The binder covers a mostly helical surface near the N-terminus of Mobile mystery protein A, from Pseudomonadota, along with some neighbouring loop residues. Charged, polar and hydrophobic side chains all line this surface.

Target sequence: MNKFTEETRIRQVDEGLAVWRKANLPRRPPQGWIKTIRMALGMTSSALAQRVGDVSDSAIRKLELAEAEDAITLASLRRVAEALDCELQYALIPRQPLKQMLSEQASIVAGKQMERVSHTMALEDQKVRDSVTMAQKKLLVESLLAGSKRRLW

Starting binder sequence: SEELIELIEIAAKVIERGEENFLLELSEFEENASGDSEEDEDELEEIIDFWGDLIESDIRAYEFLLRQL

In silico complex, binder last:
Amino acid sequence: MNKFTEETRIRQVDEGLAVWRKANLPRRPPQGWIKTIRMALGMTSSALAQRVGDVSDSAIRKLELAEAEDAITLASLRRVAEALDCELQYALIPRQPLKQMLSEQASIVAGKQMERVSHTMALEDQKVRDSVTMAQKKLLVESLLAGSKRRLW
Amino acid sequence: SEELIELIEIAAKVIERGEENFLLELSEFEENASGDSEEDEDELEEIIDFWGDLIESDIRAYEFLLRQL
């Protein structure tokens, strides 16, 4: 896969995730969504267990506790969501766009490589060394981003 | 609401861009095909799977937003 298609795929994934970011969805309630929605609908744990099928009311309460502790599986959460006539949706929201994440990682890797080279060289003028190092780091970052992304991780 | 309509418009643009980018990548594939039918078939399958899955996910999000009107 060439650089053009890699950049296009990253941009498209970032655009989709921007919809999630703009929606500004609320965090999970402390007691979890299962319990929150079940109680809002006036369902007992027993009633929900019947809708799920093949589970007890105590199993429902255990799943509610598991969700509240972030210990529930996605499969279990989706199964209960369907019984509540809900659709489970989720995303991993990057703290920054994926393209910027790659650029920042390339800067980190370049910095480590430049630091190793700096330790092995004797330079007489710190200002000249700093200027050369910054220029070389910029070029190294560009090289890393142009090459295989595997080198960044 | 005004916020919901904005989200629907953004979601629609994401789908449109995805369809355009799918066609662009197919064009790149055709221009750079190796001529090895097994290798080319594997690459084409990956392209279709990637864009198909991503666009389907974006369409589902768009349809969900529309149902909220």

All structures and outcomes described here come from computation, and none has been measured.

The starting design is a 69-residue minibinder that meets the target with two helices. Helix 1 follows the target from K22 and A23 at one end to F4 and T5 at the other, while helix 2 reaches target R9, Q12, V13 and E87. Each trial makes one or two swaps in the template, meaning the best binder so far, and is judged against it.

## Trial 1: F50N+F64L

With F50N+F64L, both in helix 2, the modelled interface deteriorates sharply, and the template stays. Binder F50 rests against target R9, whereas binder F64 only grazes target E87 and Q89. The variant cannot be placed reliably on the target. Losing an aromatic face beside the arginine is a plausible cause, although the effects of the two swaps cannot be separated.

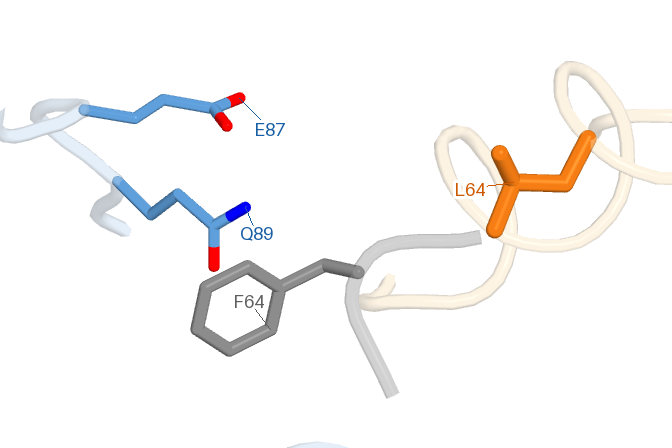
F64L near target E87 and Q89, with the variant laid onto the template's pose, the old side chain in gray, the new one in orange and target residues in blue. Each close-up shows one of several predicted models, with close polar atoms joined by dashes; some don't hold up in repeat predictions, and the text doesn't count them.

## Trial 2: V14L

V14L, in helix 1, leaves the modelled interface essentially unchanged. Leucine keeps the backbone hydrogen bond to target Q12 and the packing against E15, and also reaches G16. Elsewhere, binder F64 settles against target E87, but binder E6 and L7 lose their hold on target K22. The gains and losses appear to cancel, and the template keeps valine.

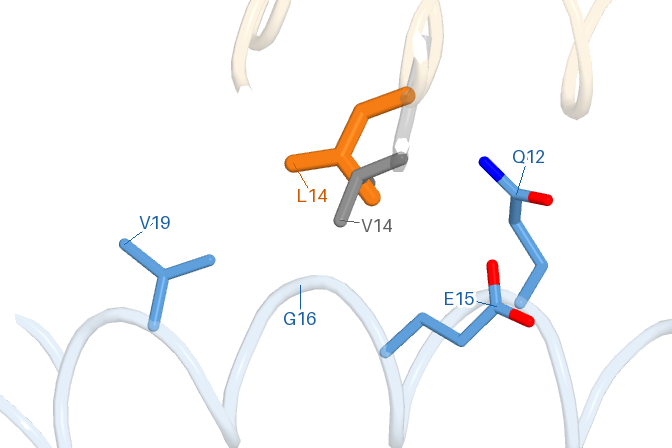
V14L beside target Q12, E15, G16 and V19.

## Trial 3: R17K+L54Y

R17K+L54Y causes a large deterioration in the modelled interface and is discarded. Binder R17, in helix 1, only brushes target Q12 and E15, while binder L54, in helix 2, sits against target Q12 and V13. No dependable binding arrangement emerges for the variant. Since lysine conserves the charge, the likelier cause is a bulky, hydroxyl-bearing tyrosine in a space that suits leucine.

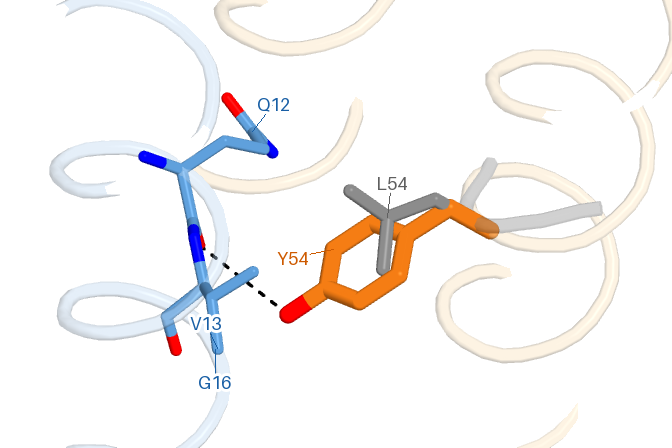
L54Y with target Q12, V13 and G16.

## Trial 4: E25Q+D58V

After E25Q+D58V, the modelled interface deteriorates greatly, so neither swap is kept. Binder E25, in helix 1, lies against target T5 and forms a salt bridge with target R9. Binder D58, in helix 2, has only marginal contact with target Q12 and G16. The variant's position is uncertain. Glutamine preserves the shape of glutamate without its charge, which suggests that the salt bridge matters, though valine may contribute to the loss.

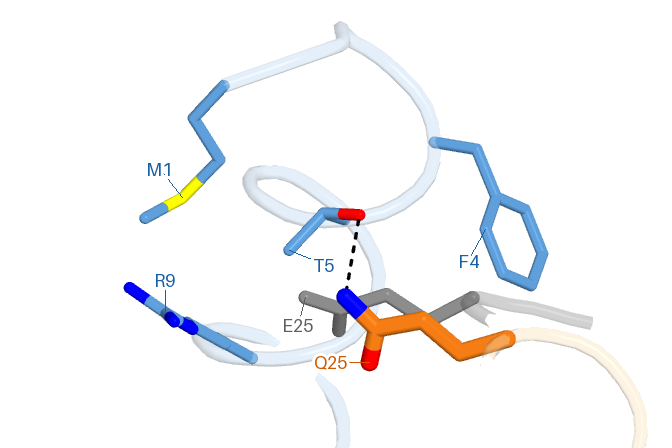
E25Q among target M1, F4, T5 and R9.

## Trial 5: E25L+R67K

E25L+R67K makes the modelled interface deteriorate severely, and the template stands. The affected salt bridges lie far apart, linking binder E25 to target R9 and binder R67, at the end of helix 2, to target E87. The variant finds no convincing placement. Lysine could in principle still pair with a glutamate, but leucine cannot form a salt bridge, so suspicion falls mainly on E25L.

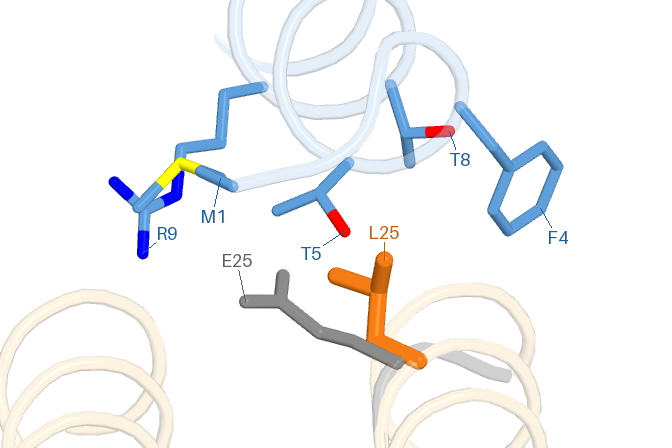
E25L near target F4, T5, T8 and R9.

## Trial 6: A11M+N21G

Under A11M+N21G, both in helix 1, the modelled interface deteriorates, and the pair is dropped. Binder A11 lightly touches target V19, and binder N21 lies against target T8 while hydrogen bonding to Q12. The variant's contacts cannot be assigned with confidence. Glycine removes the hydrogen-bonding amide and tends to loosen helices, while methionine may crowd the target valine; either could explain the result.

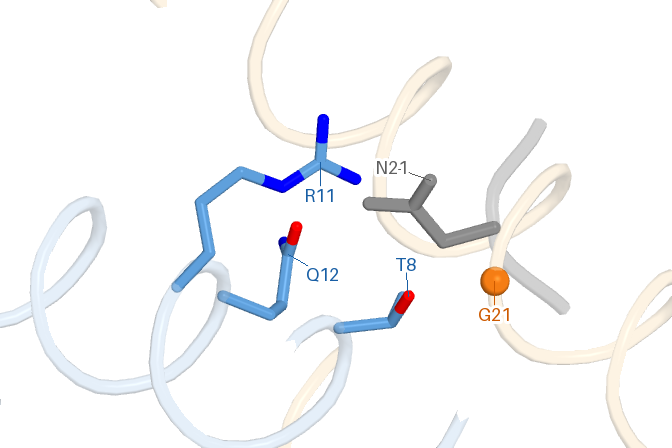
N21G beside target T8, R11 and Q12.

## Trial 7: L7H+E25K

L7H+E25K alters both ends of helix 1, and the modelled interface deteriorates steeply. In the template, which is retained, binder L7 nestles against target K22 and A23, and binder E25 pairs with target R9. The variant has no well-defined bound position. Lysine would bring a positive charge toward the arginine, and histidine offers a more polar surface than leucine, so both swaps may do harm.

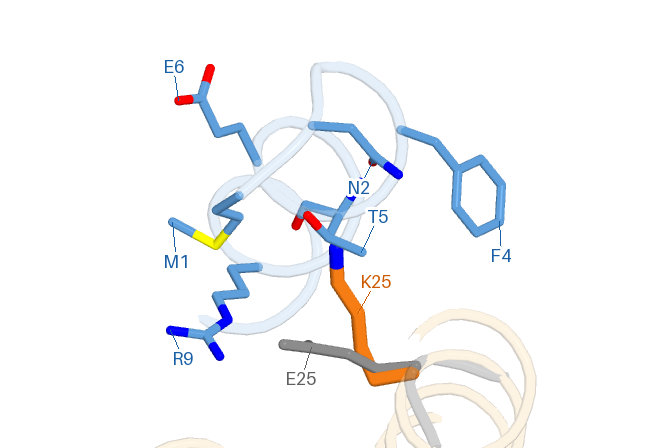
E25K near target T5, E6 and R9, with the variant superimposed on the template's pose.

## Trial 8: G18N+E25D

With G18N+E25D, the modelled interface deteriorates by a wide margin, leaving the template in place. Binder G18, midway along helix 1, makes a backbone hydrogen bond to target Q12, and adding a side chain could obstruct that close approach. Aspartate keeps the charge of binder E25 but is one methylene shorter and may fall short of target R9. Both readings are tentative, as the variant cannot be positioned reliably.

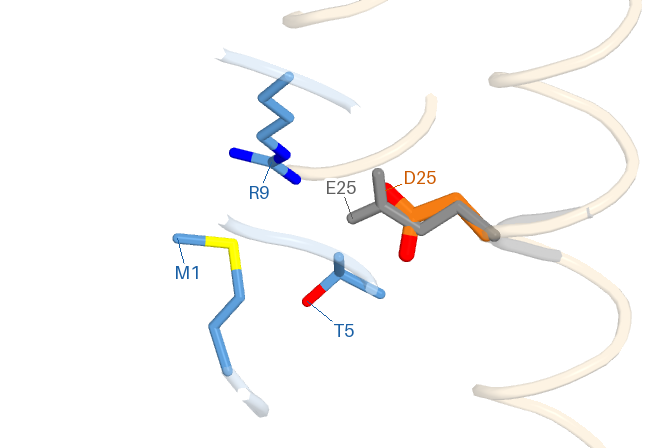
E25D with target M1, T5 and R9, the variant overlaid on the template's pose.

## Trial 9: N21Y+L54W

N21Y+L54W brings a large deterioration of the modelled interface and is not carried forward. Binder N21 and L54 approach target Q12 from different helices, also touching target T8 and V13, respectively. No trustworthy arrangement is found once both become large aromatics. As with L54Y, the result is consistent with limited room around this glutamine, though neither swap is tested alone.

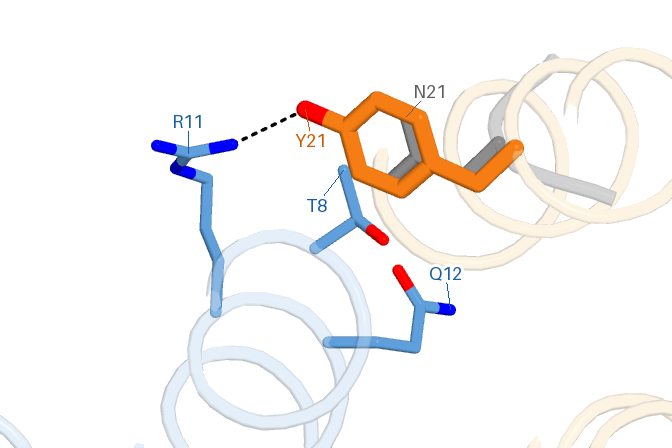
N21Y next to target T8, R11 and Q12.

## Trial 10: W51H

The single helix 2 swap W51H makes the modelled interface deteriorate, so tryptophan stays. Binder W51 lies across target T8 and Q12, whereas the histidine variant has no assured placement. The smaller, more polar imidazole probably cannot replace the broad packing surface of the indole.

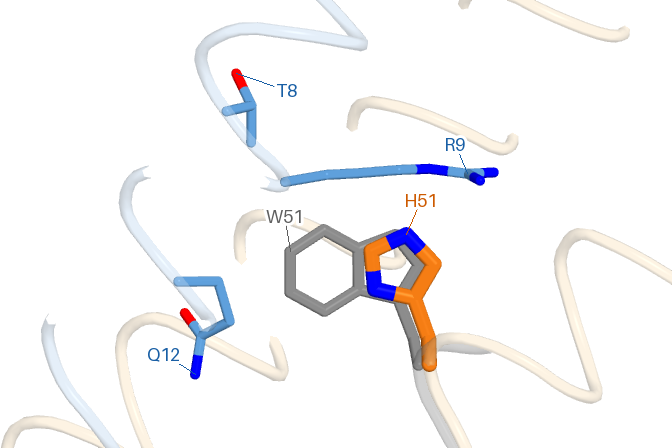
W51H with target T8, R9 and Q12.

## Trial 11: A11P+R17E

When A11P+R17E is introduced into helix 1, the modelled interface deteriorates, and the template is kept. Proline meets target V19 more fully than alanine does, but the new glutamate puts a negative charge close to target E15. Binder E6 also loses its packing against target K22, and binder L7 comes away from target K22 and A23. Charge repulsion and a proline-induced distortion of the helix are both plausible causes.

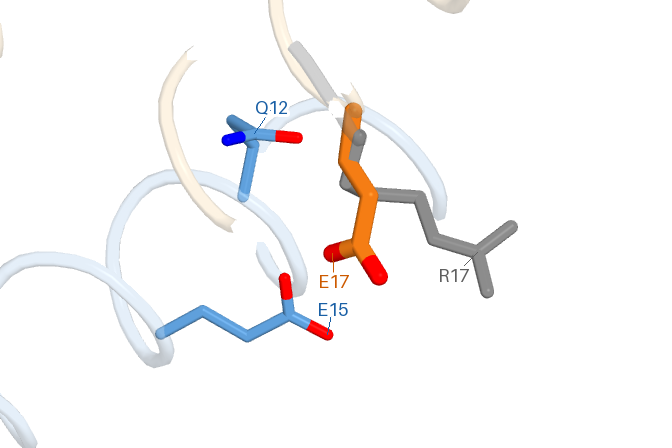
R17E beside target Q12 and E15.

## Trial 12: E25R

With E25R alone, the modelled interface deteriorates drastically, and glutamate is retained. An arginine replaces the salt-bridge partner of target R9, and the binder no longer adopts a credible bound position. This trial isolates binder position 25. Together with the paired trials containing glutamine, leucine, lysine and aspartate, it suggests that the site needs both the negative charge and the reach of glutamate.

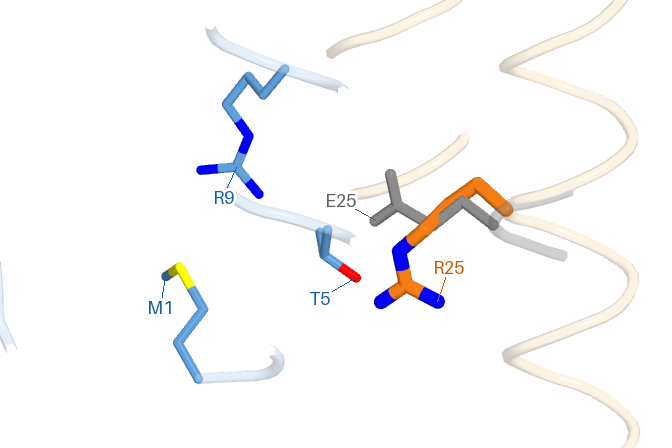
E25R near target M1, T5 and R9.

## Trial 13: E28I+E63K

With E28I+E63K, the modelled interface improves, and this variant becomes the template. Binder E28, late in helix 1, hydrogen bonds to target N2 and touches F4 and T5; isoleucine keeps only the F4 contact. Binder position 63, in helix 2, has no consistent target contact before or after. Further along, binder L7 and A11 close onto target V19, while binder E6 and I10 release target K22. A hydrophobic side chain may suit the target phenylalanine better than a carboxylate, but these mixed changes do not fully explain the gain or show which swap produces it.

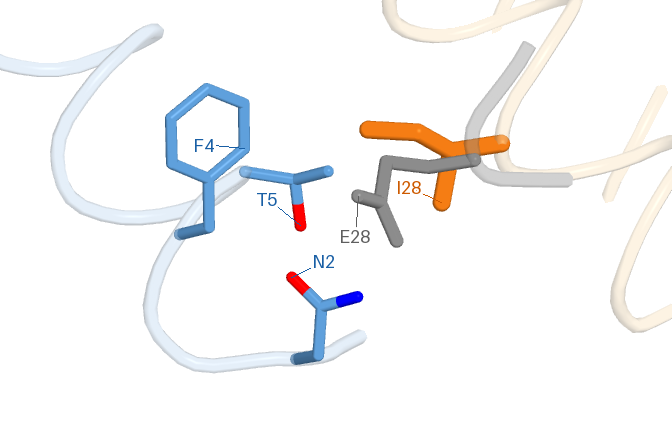
E28I with target N2, F4 and T5.

## Trial 14: D58N+A61F

D58N+A61F, in helix 2, improves the modelled interface, and both swaps enter the template. Binder N58, like the aspartate before it, only skims target Q12 and G16. Binder A61 has no regular partner, but phenylalanine there reaches target V19, W20, A23 and L25. Binder F64 also gains contact with target L25, and binder R60 forms a salt bridge with target E87, although binder W51 loses a contact with target R9. Covering the hydrophobic patch with an aromatic ring is the likely benefit, though no variant tests it separately.

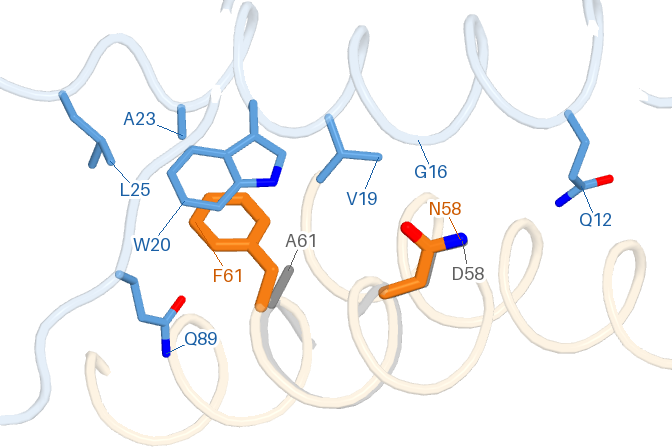
D58N+A61F with target Q12, G16, V19, W20, A23 and L25.

## Trial 15: L7G+R17Y

Following L7G+R17Y in helix 1, the modelled interface deteriorates heavily, and both swaps are set aside. In the current template, binder L7 fits against target V19, K22 and A23, and binder R17 forms a salt bridge with target E15. The variant's placement is unresolved. Glycine removes the packing side chain and tyrosine removes the charge, so either could be responsible.

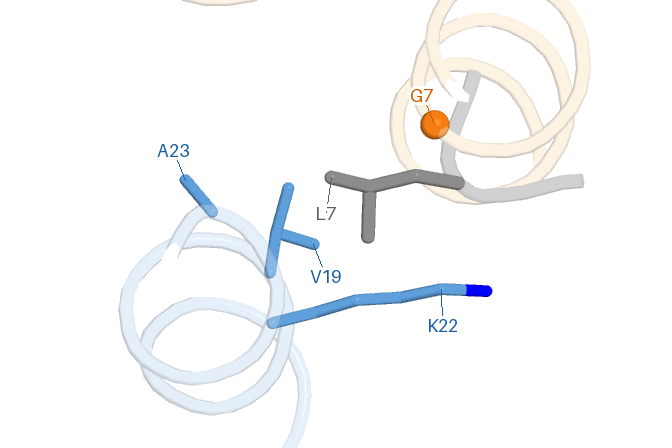
L7G beside target V19, K22 and A23.

## Trial 16: L7F

L7F by itself causes the modelled interface to deteriorate sharply, so leucine remains. Phenylalanine still touches target K22 and A23 but loses V19. Contacts from binder A11 to target V19 and from binder F61 to target A23 also disappear, as does the salt bridge from binder R60 to target E87. New contacts from binder E6, I28 and W51 to target K22, T5 and R9, respectively, do not compensate. The rigid ring seems to disturb packing around the hydrophobic patch, implying that shape matters here as well as hydrophobicity.

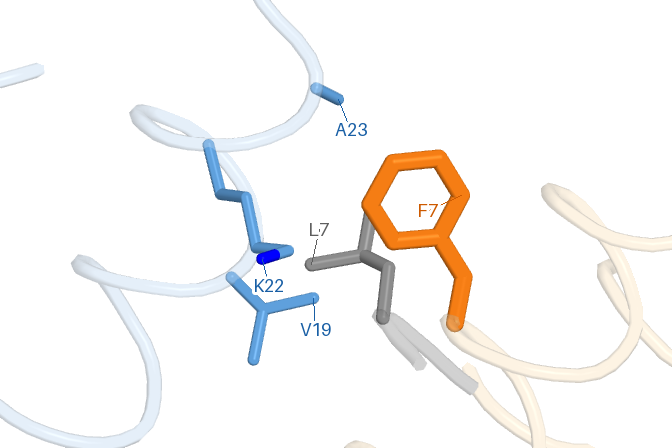
L7F with target V19, K22 and A23.

## Trial 17: E46R+F50H

With E46R+F50H in helix 2, the modelled interface deteriorates greatly, and the template is unchanged. Both original residues engage target R9, binder E46 through a salt bridge and binder F50 through packing. The variant sits differently on the target: its R46 has no lasting contact, and its H50 merely grazes target R129. Reversing the charge and shrinking the aromatic surface probably dismantle the site that receives target R9.

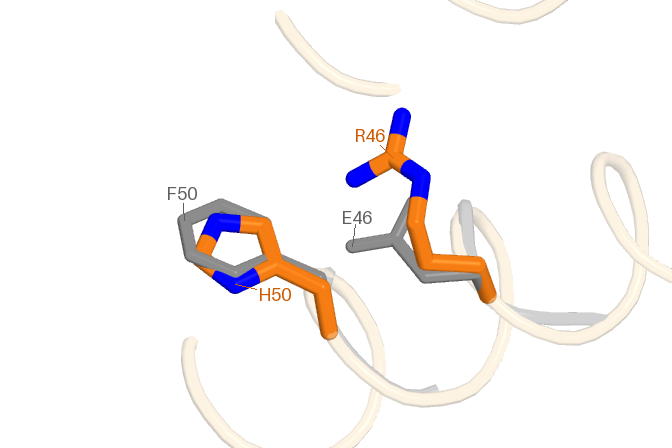
E46R+F50H with the old binder laid onto the new pose, where no target residue is close enough to be drawn.

## Trial 18: I10E

The helix 1 swap I10E improves the modelled interface and joins the template. Binder I10 makes only glancing contact with target V19 and K22. Glutamate rests against both and adds a salt bridge to the lysine. It probably suits this edge of the hydrophobic patch because its methylene groups can pack while its carboxylate reaches the positive charge.

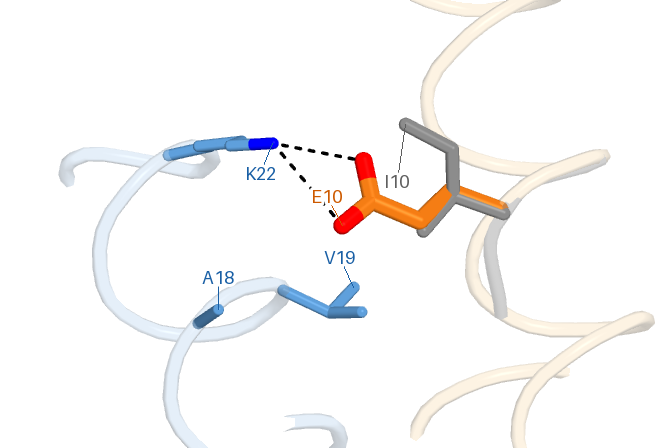
I10E near target A18, V19 and K22.

## Trial 19: L7K+N58D

L7K+N58D produces a large deterioration in the modelled interface and is not adopted. Lysine trades the packing of binder L7 against target V19, K22 and A23 for a hydrogen bond to the K22 backbone. Binder F61 also loses target A23 and L25, and binder F64 loses target L25. Aspartate at binder position 58 stays as peripheral to target Q12 and G16 as asparagine, so disruption of the hydrophobic cluster by lysine is the more likely explanation.

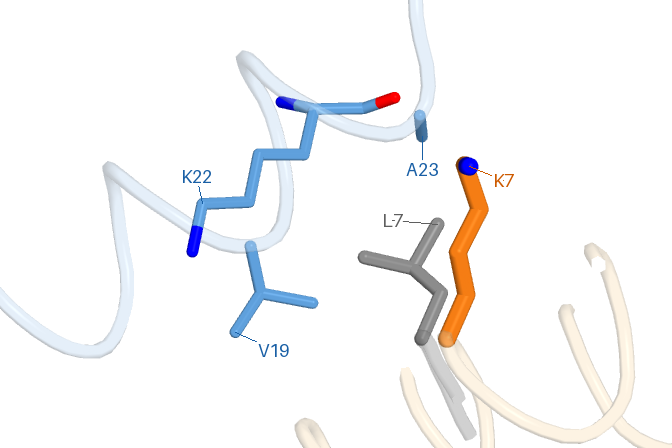
L7K next to target V19, K22 and A23.

## The final design and the target's preferences

The best design carries I10E+E28I+D58N+A61F+E63K, accumulated in trials 13, 14 and 18. Its modelled interface is greatly improved over the start and is predicted with confidence.

Final binder sequence: SEELIELIEEAAKVIERGEENFLLELSIFEENASGDSEEDEDELEEIIDFWGDLIESNIRFYKFLLRQL

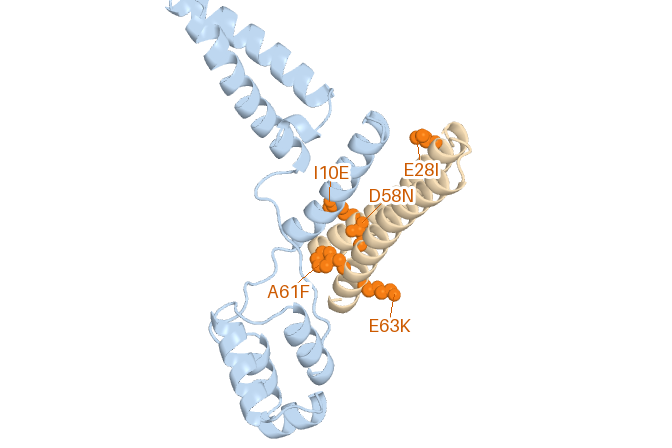
The whole final complex, with the target in pale blue, the binder in pale orange and the side chains that differ from the start as orange spheres.

Around target R9, the predictions favor glutamates at binder positions 25 and 46, supported by the aromatic faces of binder F50 and W51. Nearby, aliphatic binder L24 and I28 cover target F4. At the centre, target Q12 is served by the amide of binder N21 and by medium-sized aliphatic residues at binder positions 14 and 54, with valine and leucine about equal at 14. Binder R17 supplies a positive partner for target E15.

At the patch formed by target V19, W20, A23 and L25, the predictions favor leucine at binder position 7 and phenylalanines at 61 and 64. Salt bridges border this cluster, from binder E10 to target K22 and from binder R67 to target E87.

The predictions disfavor positive charge facing target R9, negative charge beside target E15, added aromatic bulk at binder positions 21 and 54, and new glycines or prolines in helix 1. Every variant that replaces binder L7 or E25 fares much worse. Single swaps directly support the preferences for binder L7, E10, E25 and W51, while the others are inferred from paired swaps and modelled contacts.